Shaping a nanobody against an ACT domain-containing protein

The target is an ACT domain-containing protein from a Saprospiraceae bacterium, possibly just one domain of it. The site combines a short strand, neighbouring loops and a helix tryptophan.

Target sequence: MDKKIRLHQLNFPIGITQLPLTEPIPHWVFDSPFFQLVRTPDECSVVCAMEYFPDKLIVEPRWKGFYVEGPLDFSLTGILHQITSPLAKAAIPIFAISTFLTDYVLVREMDWGRAIEALGQAGMEVLD

Starting nanobody: EVQLVESGGGLVQPGGSLRLSCAASGFTSSRNGWAWFRQAPGKEREGVSGISGSGSSTYYADSVKGRFTISSDNAKNTVYLQMNSLRPEDTAVYYCARVGYNMEFNVDGEYALYWGKGTLVTVSS

Here is the predicted structure of the unmutated complex.
């Protein structure tokens, strides 16, 4: 029997933005149950569940995400490639997040239906 | 180092027009949006207009809606503000700013990433 990569949907929309390098990280970032902060010499990149952004900060577009059923073994190769290849062929932009346990992939909310279809055609289902 | 340089300011009669430009250099992305702010003497800086990185969403303060038009050119890494039907109360130093990935317009500019040095617009008889 063929093994399928199992994917699970995140049940909340996500926002992605940048914050200034010269300022402390605002507390509302840490209030989000799902967040990523990446600071490089050139930027402070922020991912949060959409509802945690302050009302005055309008963040667009909305993103939706899914993650690979894990935990993934560090010796595994090509998992993210298998997921992102059909999305790239469908010309769907992604935002990828790798964690210690697994990979998350975000797509714009407007692309969600096309993304699910492209993954399904490649043999991958996104479960609730 | 990211630098923003505004141009196009000057003296103009009430009812006149000006077009401001702001060009960015350094490590920045077409994913970022743009915003224009202004500050008149003795007043707090206020948001004027914003545009998303894709150019698909725009925002205008009520005081300028219908008179000002924001646009951008990603190939030139430049934002523009076309100002028509200018009034004496539009007199201010105008600043461009780069903002986060999505279109973000913050009235006071709290989360702006980079600021220009400003260009003076004077509307007077």
């Amino acid at each position: 029997m063929d093994k399928k990569i199992r994917l699970h949907q995140l049940n909340f929309p996500i926002g992605i933005t940048q914050l200034p390098l010269t300022e402390p990280i605002p507390h509302w970032v840490f209030d989000s149950p799902f967040f990523q902060l990446v600071r490089t010499p050139d930027e402070c990149s922020v991912v949060c569940a959409m509802e945690y952004f302050p009302d005055k900060l309008i963040v667009e577009p909305r993103w939706k995400g899914f993650y690979v059923e894990g935990p993934l073994d560090f010796s595994l190769t090509g998992i993210l490639h298998q997921i992102t290849s059909p999305l790239a062929k469908a010309a769907i932009p992604i935002f990828a997040i790798s964690t210690f346990l697994t990979d998350y992939v975000l797509v714009r909310e407007m692309d969600w239906g096309r993304a699910i279809e492209a993954l399904g055609q490649a043999g991958m289902e996104v479960l609730d | 180092e990211v630098q923003l340089v505004e141009s196009g300011g000057g003296l103009v009669q009430p009812g006149g027009s000006l077009r401001l430009s702001c060009a960015a250099s350094g490590f920045t992305s077409s994913r970022n949006g743009w915003a224009w702010f202004r500050q008149a003497p003795g007043k707090e800086r206020e948001g004027v207009s914003g545009i998303s990185g894709s150019g698909s969403s725009t925002y205008y303060a009520d005081s300028v809606k219908g008179r000002f038009t924001i646009s951008s050119d990603n190939a030139k890494n430049t934002v523009y503000l076309q100002m028509n039907s200018l009034r004496p109360e539009d007199t201010a130093v105008y600043y461009c700013a780069r903002v986060g990935y999505n279109m973000e317009f913050n009235v006071d500019g709290e989360y702006a990433l980079y600021w220009g040095k400003g260009t003076l617009v004077t509307v007077s008889s």

Numbering runs sequentially along each chain, without an antibody scheme. All structures and changes in binding here are computed predictions, and none has been checked by measurement.

The starting nanobody makes contact mostly through CDR3, its third binding loop. Each mutant builds on the best design so far. Edits always name binder residues, and the partners they touch belong to the target.

What do F27M, Y101Q, N102I and Y114N do together? Binder Phe27 rests on target Asp42, which Tyr114 grazes. In CDR3, Tyr101 lies against Pro61, while Asn102 hydrogen-bonds to the backbone of Ile16 and Glu60. The mutant comes out ahead in the prediction and is carried forward. Gln101 takes over those bonds, Ile102 packs against Ile58 and pairs backbones with it, and positions 27 and 114 make no steady contact. The strand-like pairing plausibly helps, though no edit is isolated.

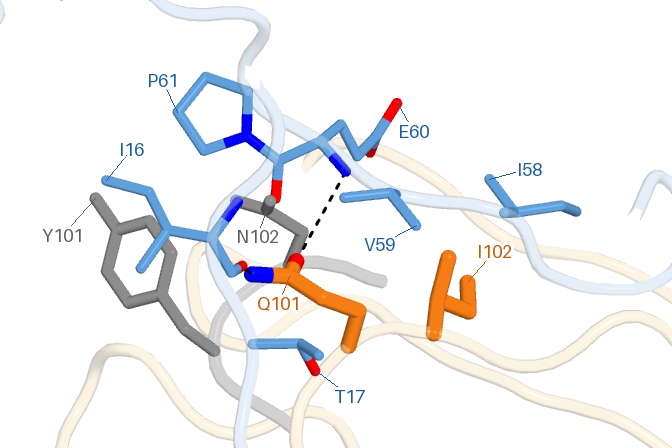
Y101Q and N102I near target Ile16, Ile58 and Glu60, with the old binder overlaid on the new pose, old side chains gray, new ones orange and target residues blue. The close-ups each come from a single predicted structure, whose polar contacts are dashed; the discussion ignores those that don't recur across predictions.

How about R31K, Q101L, Y111F and L113R? Binder Arg31 brushes Ile94 and Phe95, and Gln101 holds the target backbone. Tyr111 nestles among Leu19, Pro26, Trp28 and Leu57, hydrogen-bonding to Trp28, while Leu113 covers Gln18 through Pro20. This mutant ranks far lower, with no reliable pose. Losing the amide and hydroxyl that make those bonds may contribute.

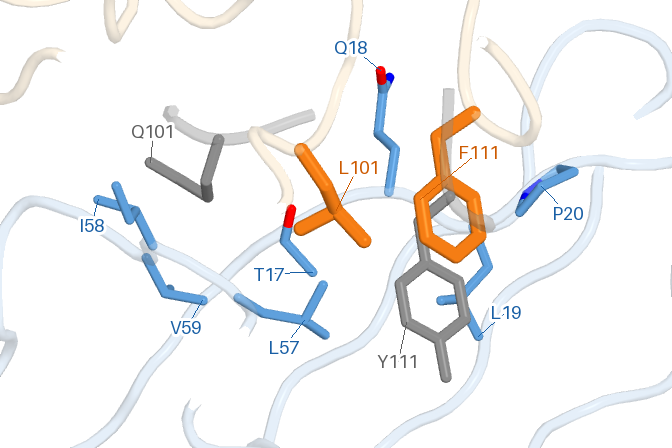
Q101L and Y111F beside target Thr17, Leu19 and Leu57.

What happens with E110Q, where CDR3's Glu110 forms a salt bridge with target Lys56? The prediction is about level, and the edit is left behind. Gln110 skims Pro20, and binder Val107 now leans on Lys56, suggesting the bridge is dispensable.

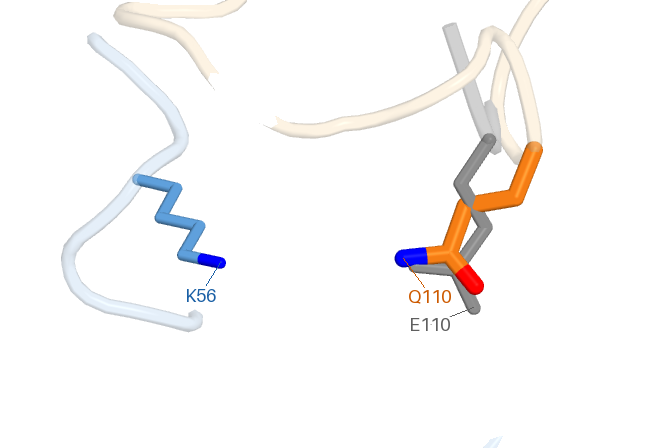
E110Q with target Lys56.

How do Q101K, N106W, E110R and A112Y fare? Binder Gln101 bonds to the target backbone, Asn106 grazes Lys56, Glu110 pairs with that lysine, and Ala112 brushes Pro20. The mutant scores far below the best design so far and cannot be placed confidently. Added bulk, or positive charge near Lys56, could be responsible.

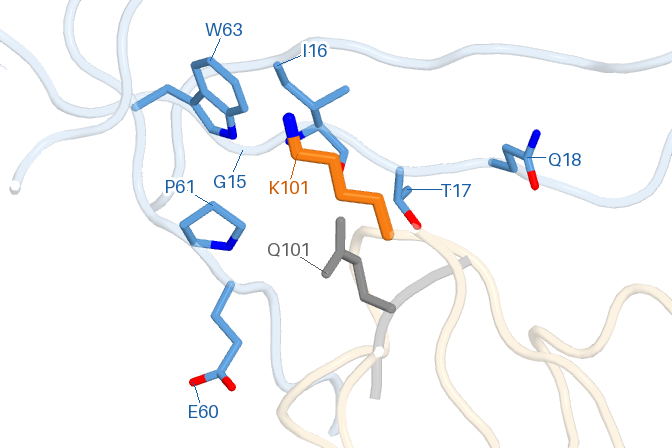
Q101K, overlaid on the earlier pose, near target Ile16 and Glu60.

What of I102V, N106E, Y111H and A112P? Binder Ile102 pairs with Ile58, Tyr111 fills the patch around Trp28, and Asn106 and Ala112 skim Lys56 and Pro20. The combination comes out behind. Val102 keeps its contacts, but His111 rests on Glu23 instead, and the Glu110 salt bridge disappears. Leaving the hydrophobic patch probably outweighs new bonds from binder Ser52 and Ser56 to Glu60.

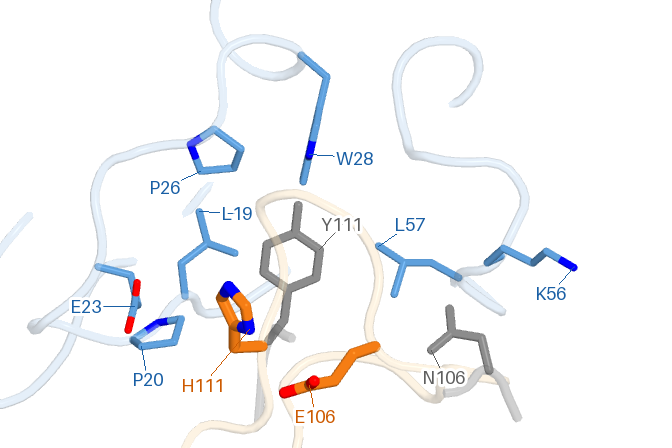
Y111H and N106E near target Glu23, Trp28 and Lys56.

What does R98P do alone? Arg98, at the base of CDR3, only brushes target Gln18. The mutant ranks much lower, without a dependable pose. So light a contact explains little; proline may distort the loop by restricting its backbone.

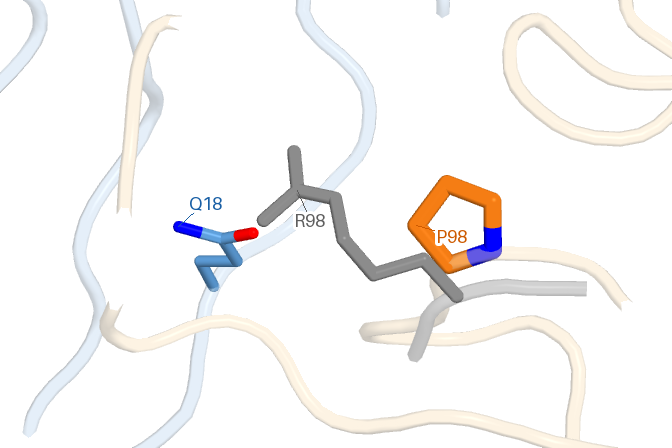
R98P beside target Gln18.

And I102V with Y111H and A112D? The original residues meet target Ile58, the Trp28 patch and, lightly, Pro20. This set falls far behind, and its placement is uncertain. A smaller ring and a new charge may both suit this nonpolar surface poorly.

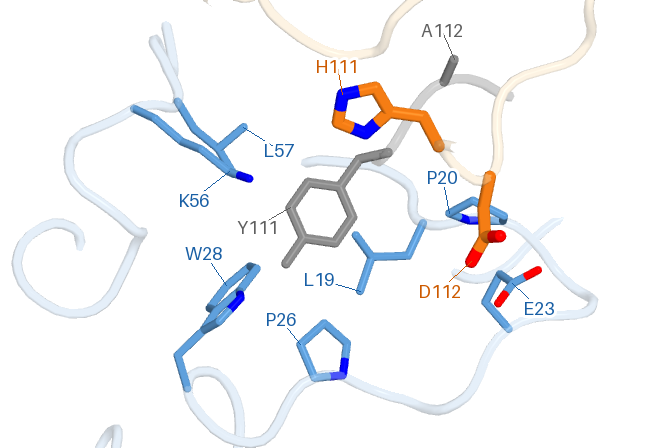
Y111H and A112D, overlaid on the earlier pose, near target Pro20 and Trp28.

Where does I102Y land? Binder Ile102 packs against target Ile58 and shares a backbone hydrogen bond with it. The mutant scores far below the best design so far, with no trustworthy pose. The tyrosine ring is probably too bulky where the backbones meet.

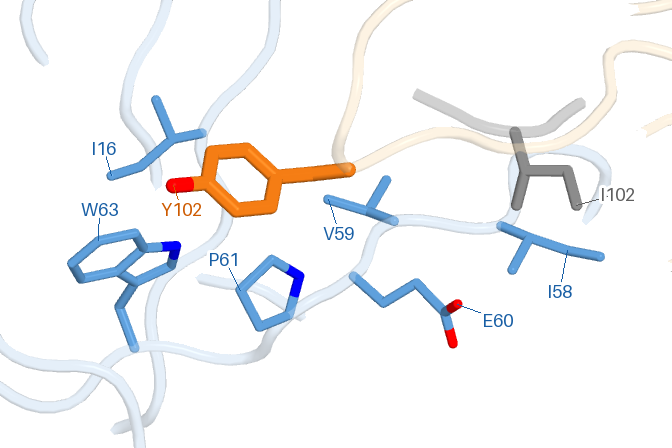
I102Y, overlaid on the earlier pose, near target Ile58 and Glu60.

What about Y59H in CDR2, the second binding loop, where Tyr59 rests on target Ile58? It ranks about the same and is not kept. His59 retains that contact and bonds to Glu60, while binder Gln101 trades its side-chain bonds for backbone pairing with Glu60. Gains and losses may cancel.

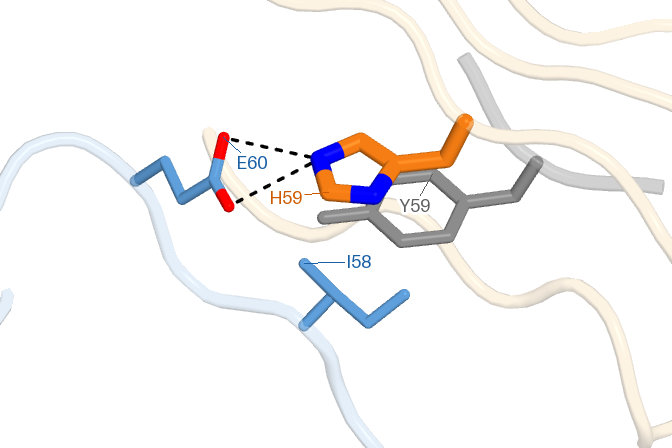
Y59H with target Ile58 and Glu60.

What follows from R31N, F105E and E110Q? Binder Arg31 grazes Ile94 and Phe95, Phe105 has no steady partner, and Glu110 bridges to Lys56. The mutant ranks higher and becomes the best design so far. Glu105 now lies against Lys56, Gln110 skims Pro20 and Glu23, and Asn31 sits free. Binder Ser52 and Ser54 gain hydrogen bonds to Glu60. Relocating the negative charge may settle the loops, but the credit cannot be divided.

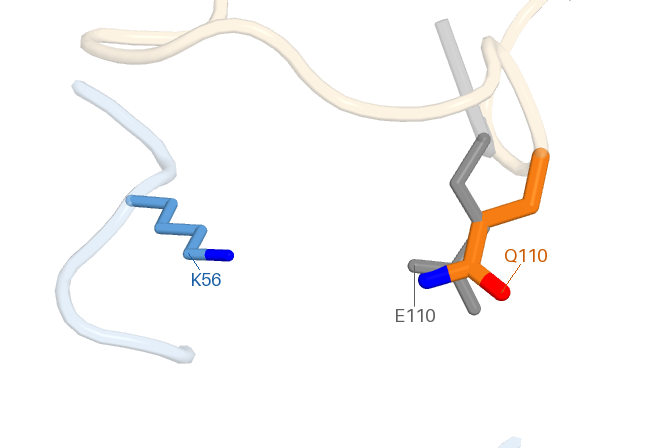
E110Q near target Lys56.

How do N32H, Q101K, V107T and Y111N compare? Binder Asn32 bonds to Gln18, Gln101 to the target backbone and Tyr111 to Trp28, while Val107 leans on Lys56. The result is far behind, with no convincing pose, probably because several anchors change at once.

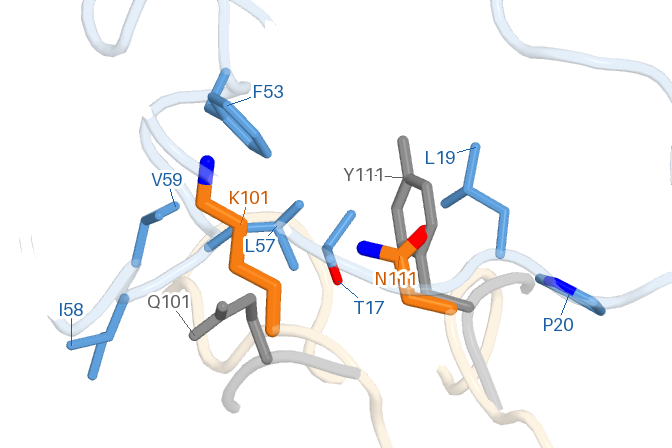
Q101K and Y111N, overlaid on the earlier pose, near target Thr17, Leu19 and Leu57.

What if M27F, Q101Y and I102N restore three starting residues? Binder Met27 currently touches Asp42, Gln101 bonds to Ile16 and Glu60, and Ile102 pairs with Ile58. The mutant ranks far lower. Asn102 keeps the pairing and bonds to Glu60, but Tyr101 moves onto Leu57, Phe27 lacks a partner, and binder Ser52 and Ser54 release Glu60. Losing the glutamine and serine bonds is a likely cost.

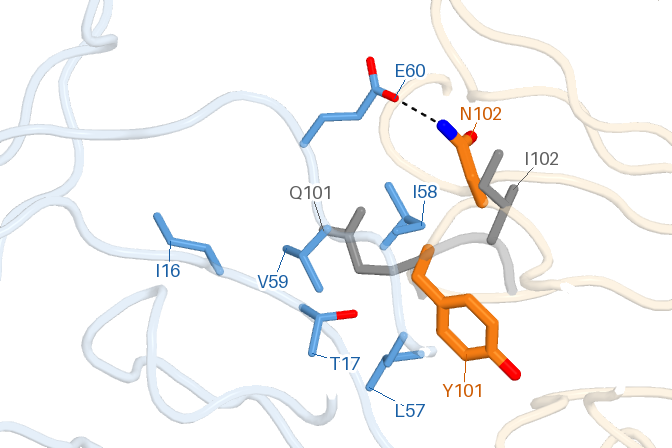
Q101Y and I102N beside target Leu57, Ile58 and Glu60.

What comes of S52A, S57D, G100R and E105F? Both binder serines bond to Glu60, Gly100 grazes Thr17 and Gln18, and Glu105 meets Lys56. The prediction puts this mutant far behind and leaves its pose unresolved. Asp57 may repel target Glu60, and Arg100 may crowd the strand.

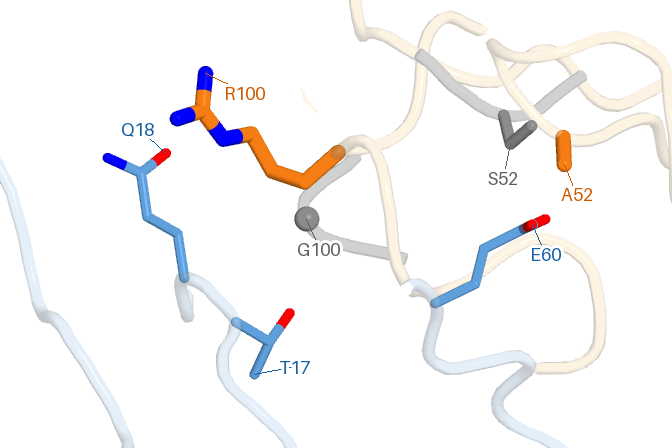
G100R and S52A near target Thr17, Gln18 and Glu60.

How about S54H, S57N and G100T? These serines also hold target Glu60, with Gly100 beside the target strand. The mutant ranks much lower. Asn57 keeps its bond and Thr100 presses on Gln18, but binder His54 and Ser52 lose Glu60, and Arg98 loses a bond it had formed to Gln18. Larger side chains seem to disturb both polar networks.

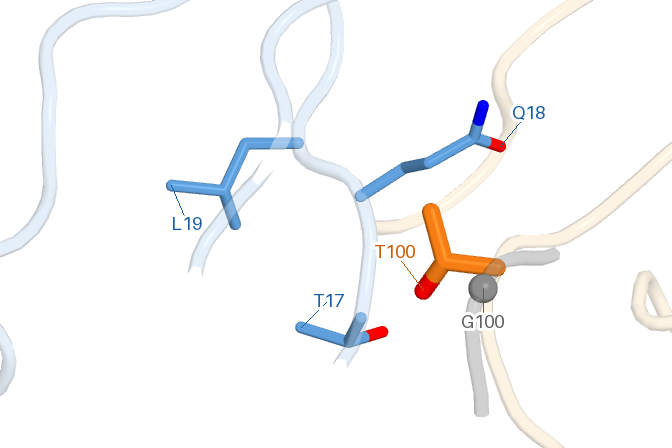
G100T beside target Thr17, Gln18 and Leu19.

What do E104I, A112P and L113F bring? Binder Glu104 pairs backbones with Lys56 and touches Ile58, Ala112 skims Pro20, and Leu113 covers Gln18 through Pro20. The mutant comes out far behind. Its pose shifts: Phe113 keeps the same partners, but Ile104 only grazes Lys56 and binder Tyr111 leaves Leu19. The lost backbone pairing may be part of the cause.

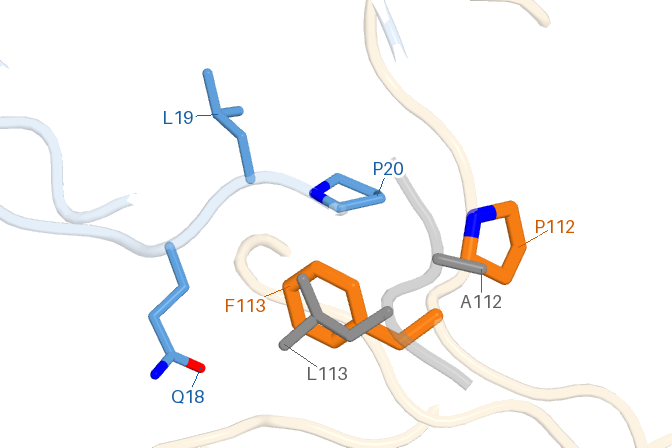
L113F and A112P with target Gln18, Leu19 and Pro20.

Where do R98N, Q101E and L113F lead? Binder Arg98 bonds to Gln18, Gln101 holds the target backbone, and Leu113 spans Gln18 through Pro20. The set scores far below the best design so far. Asn98 loses contact, Glu101 makes only glancing ones, Phe113 misses Leu19, and binder Asn32 releases Gln18. Glutamate's charged side chain cannot donate hydrogen bonds as glutamine's does, which probably contributes.

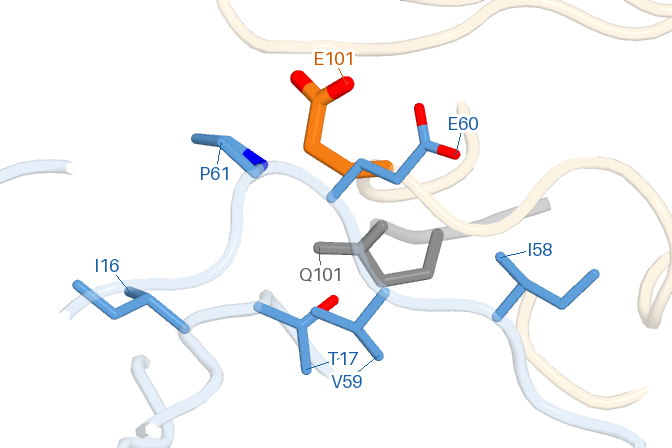
Q101E near target Ile16, Thr17 and Glu60.

What about S52G, R98G and Y111W? The original side chains hydrogen-bond to target Glu60, Gln18 and Trp28, respectively. This mutant ranks far lower and has no reliable placement. Glycines may loosen the loops, and tryptophan may overfill the tyrosine's space.

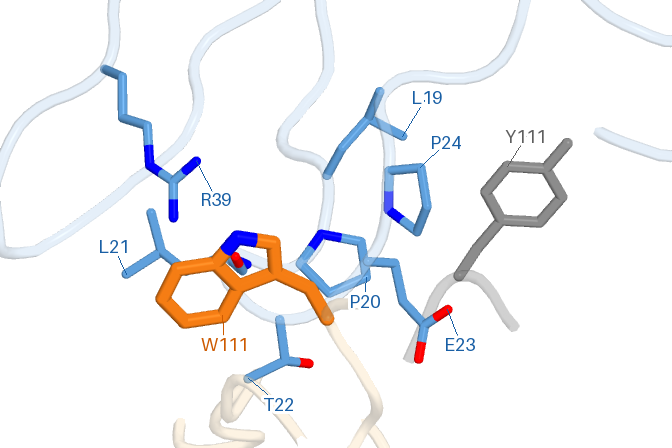
Y111W, overlaid on the earlier pose, near target Leu19, Pro20 and Glu23.

What does A112V do, where CDR3's Ala112 brushes target Pro20? It scores above the best design so far and is kept. Val112 still only grazes Pro20, and binder Arg98 loses its bond to Gln18, so the contacts do not explain the gain.

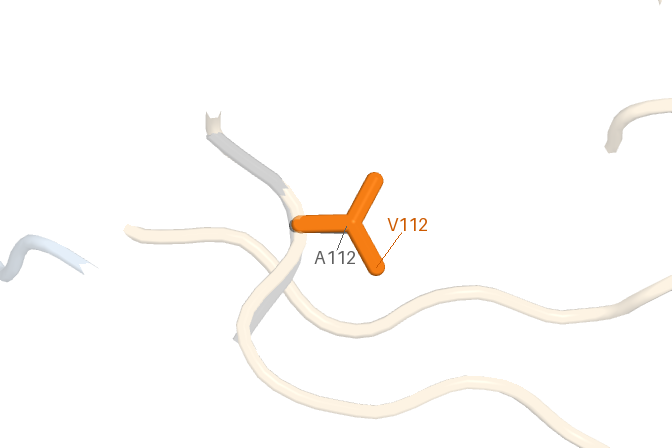
A112V, with no target residue close enough to draw.

That mutant is the overall best, ranking far higher than the start with a confidently predicted interface. It carries F27M, R31N, Y101Q, N102I, F105E, E110Q, A112V and Y114N.

Final sequence: EVQLVESGGGLVQPGGSLRLSCAASGMTSSNNGWAWFRQAPGKEREGVSGISGSGSSTYYADSVKGRFTISSDNAKNTVYLQMNSLRPEDTAVYYCARVGQIMEENVDGQYVLNWGKGTLVTVSS

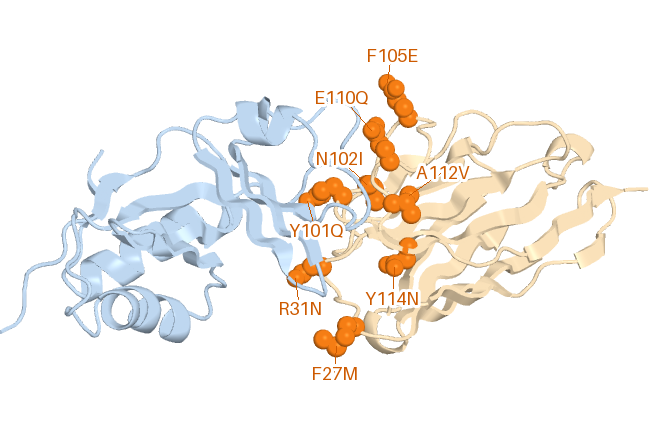
The final complex, with the target pale blue, the binder pale orange and side chains changed from the start as orange spheres.

The predictions favor a CDR3 that follows the target's exposed backbone. Binder Gln101 offers a neutral amide to Ile16 and Glu60, while Ile102 and Glu104 pair backbones with Ile58 and Lys56. Binder Tyr111 supplies a ring for Leu19 and Leu57 and a hydrogen bond for Trp28, with aliphatic Leu113 covering Gln18 through Pro20 and valine preferred to alanine at 112. Small polar groups complete the interface: binder Asn32 meets Gln18, and serines 52, 54, 56 and 57 surround Glu60.

The clearest things to avoid in the binder are proline at 98 and tyrosine at 102, each tested alone. Combined edits argue, less firmly, against replacing Gln101, Tyr111 or Leu113, enlarging Gly100, or putting bulk or negative charge among the serines facing target Glu60.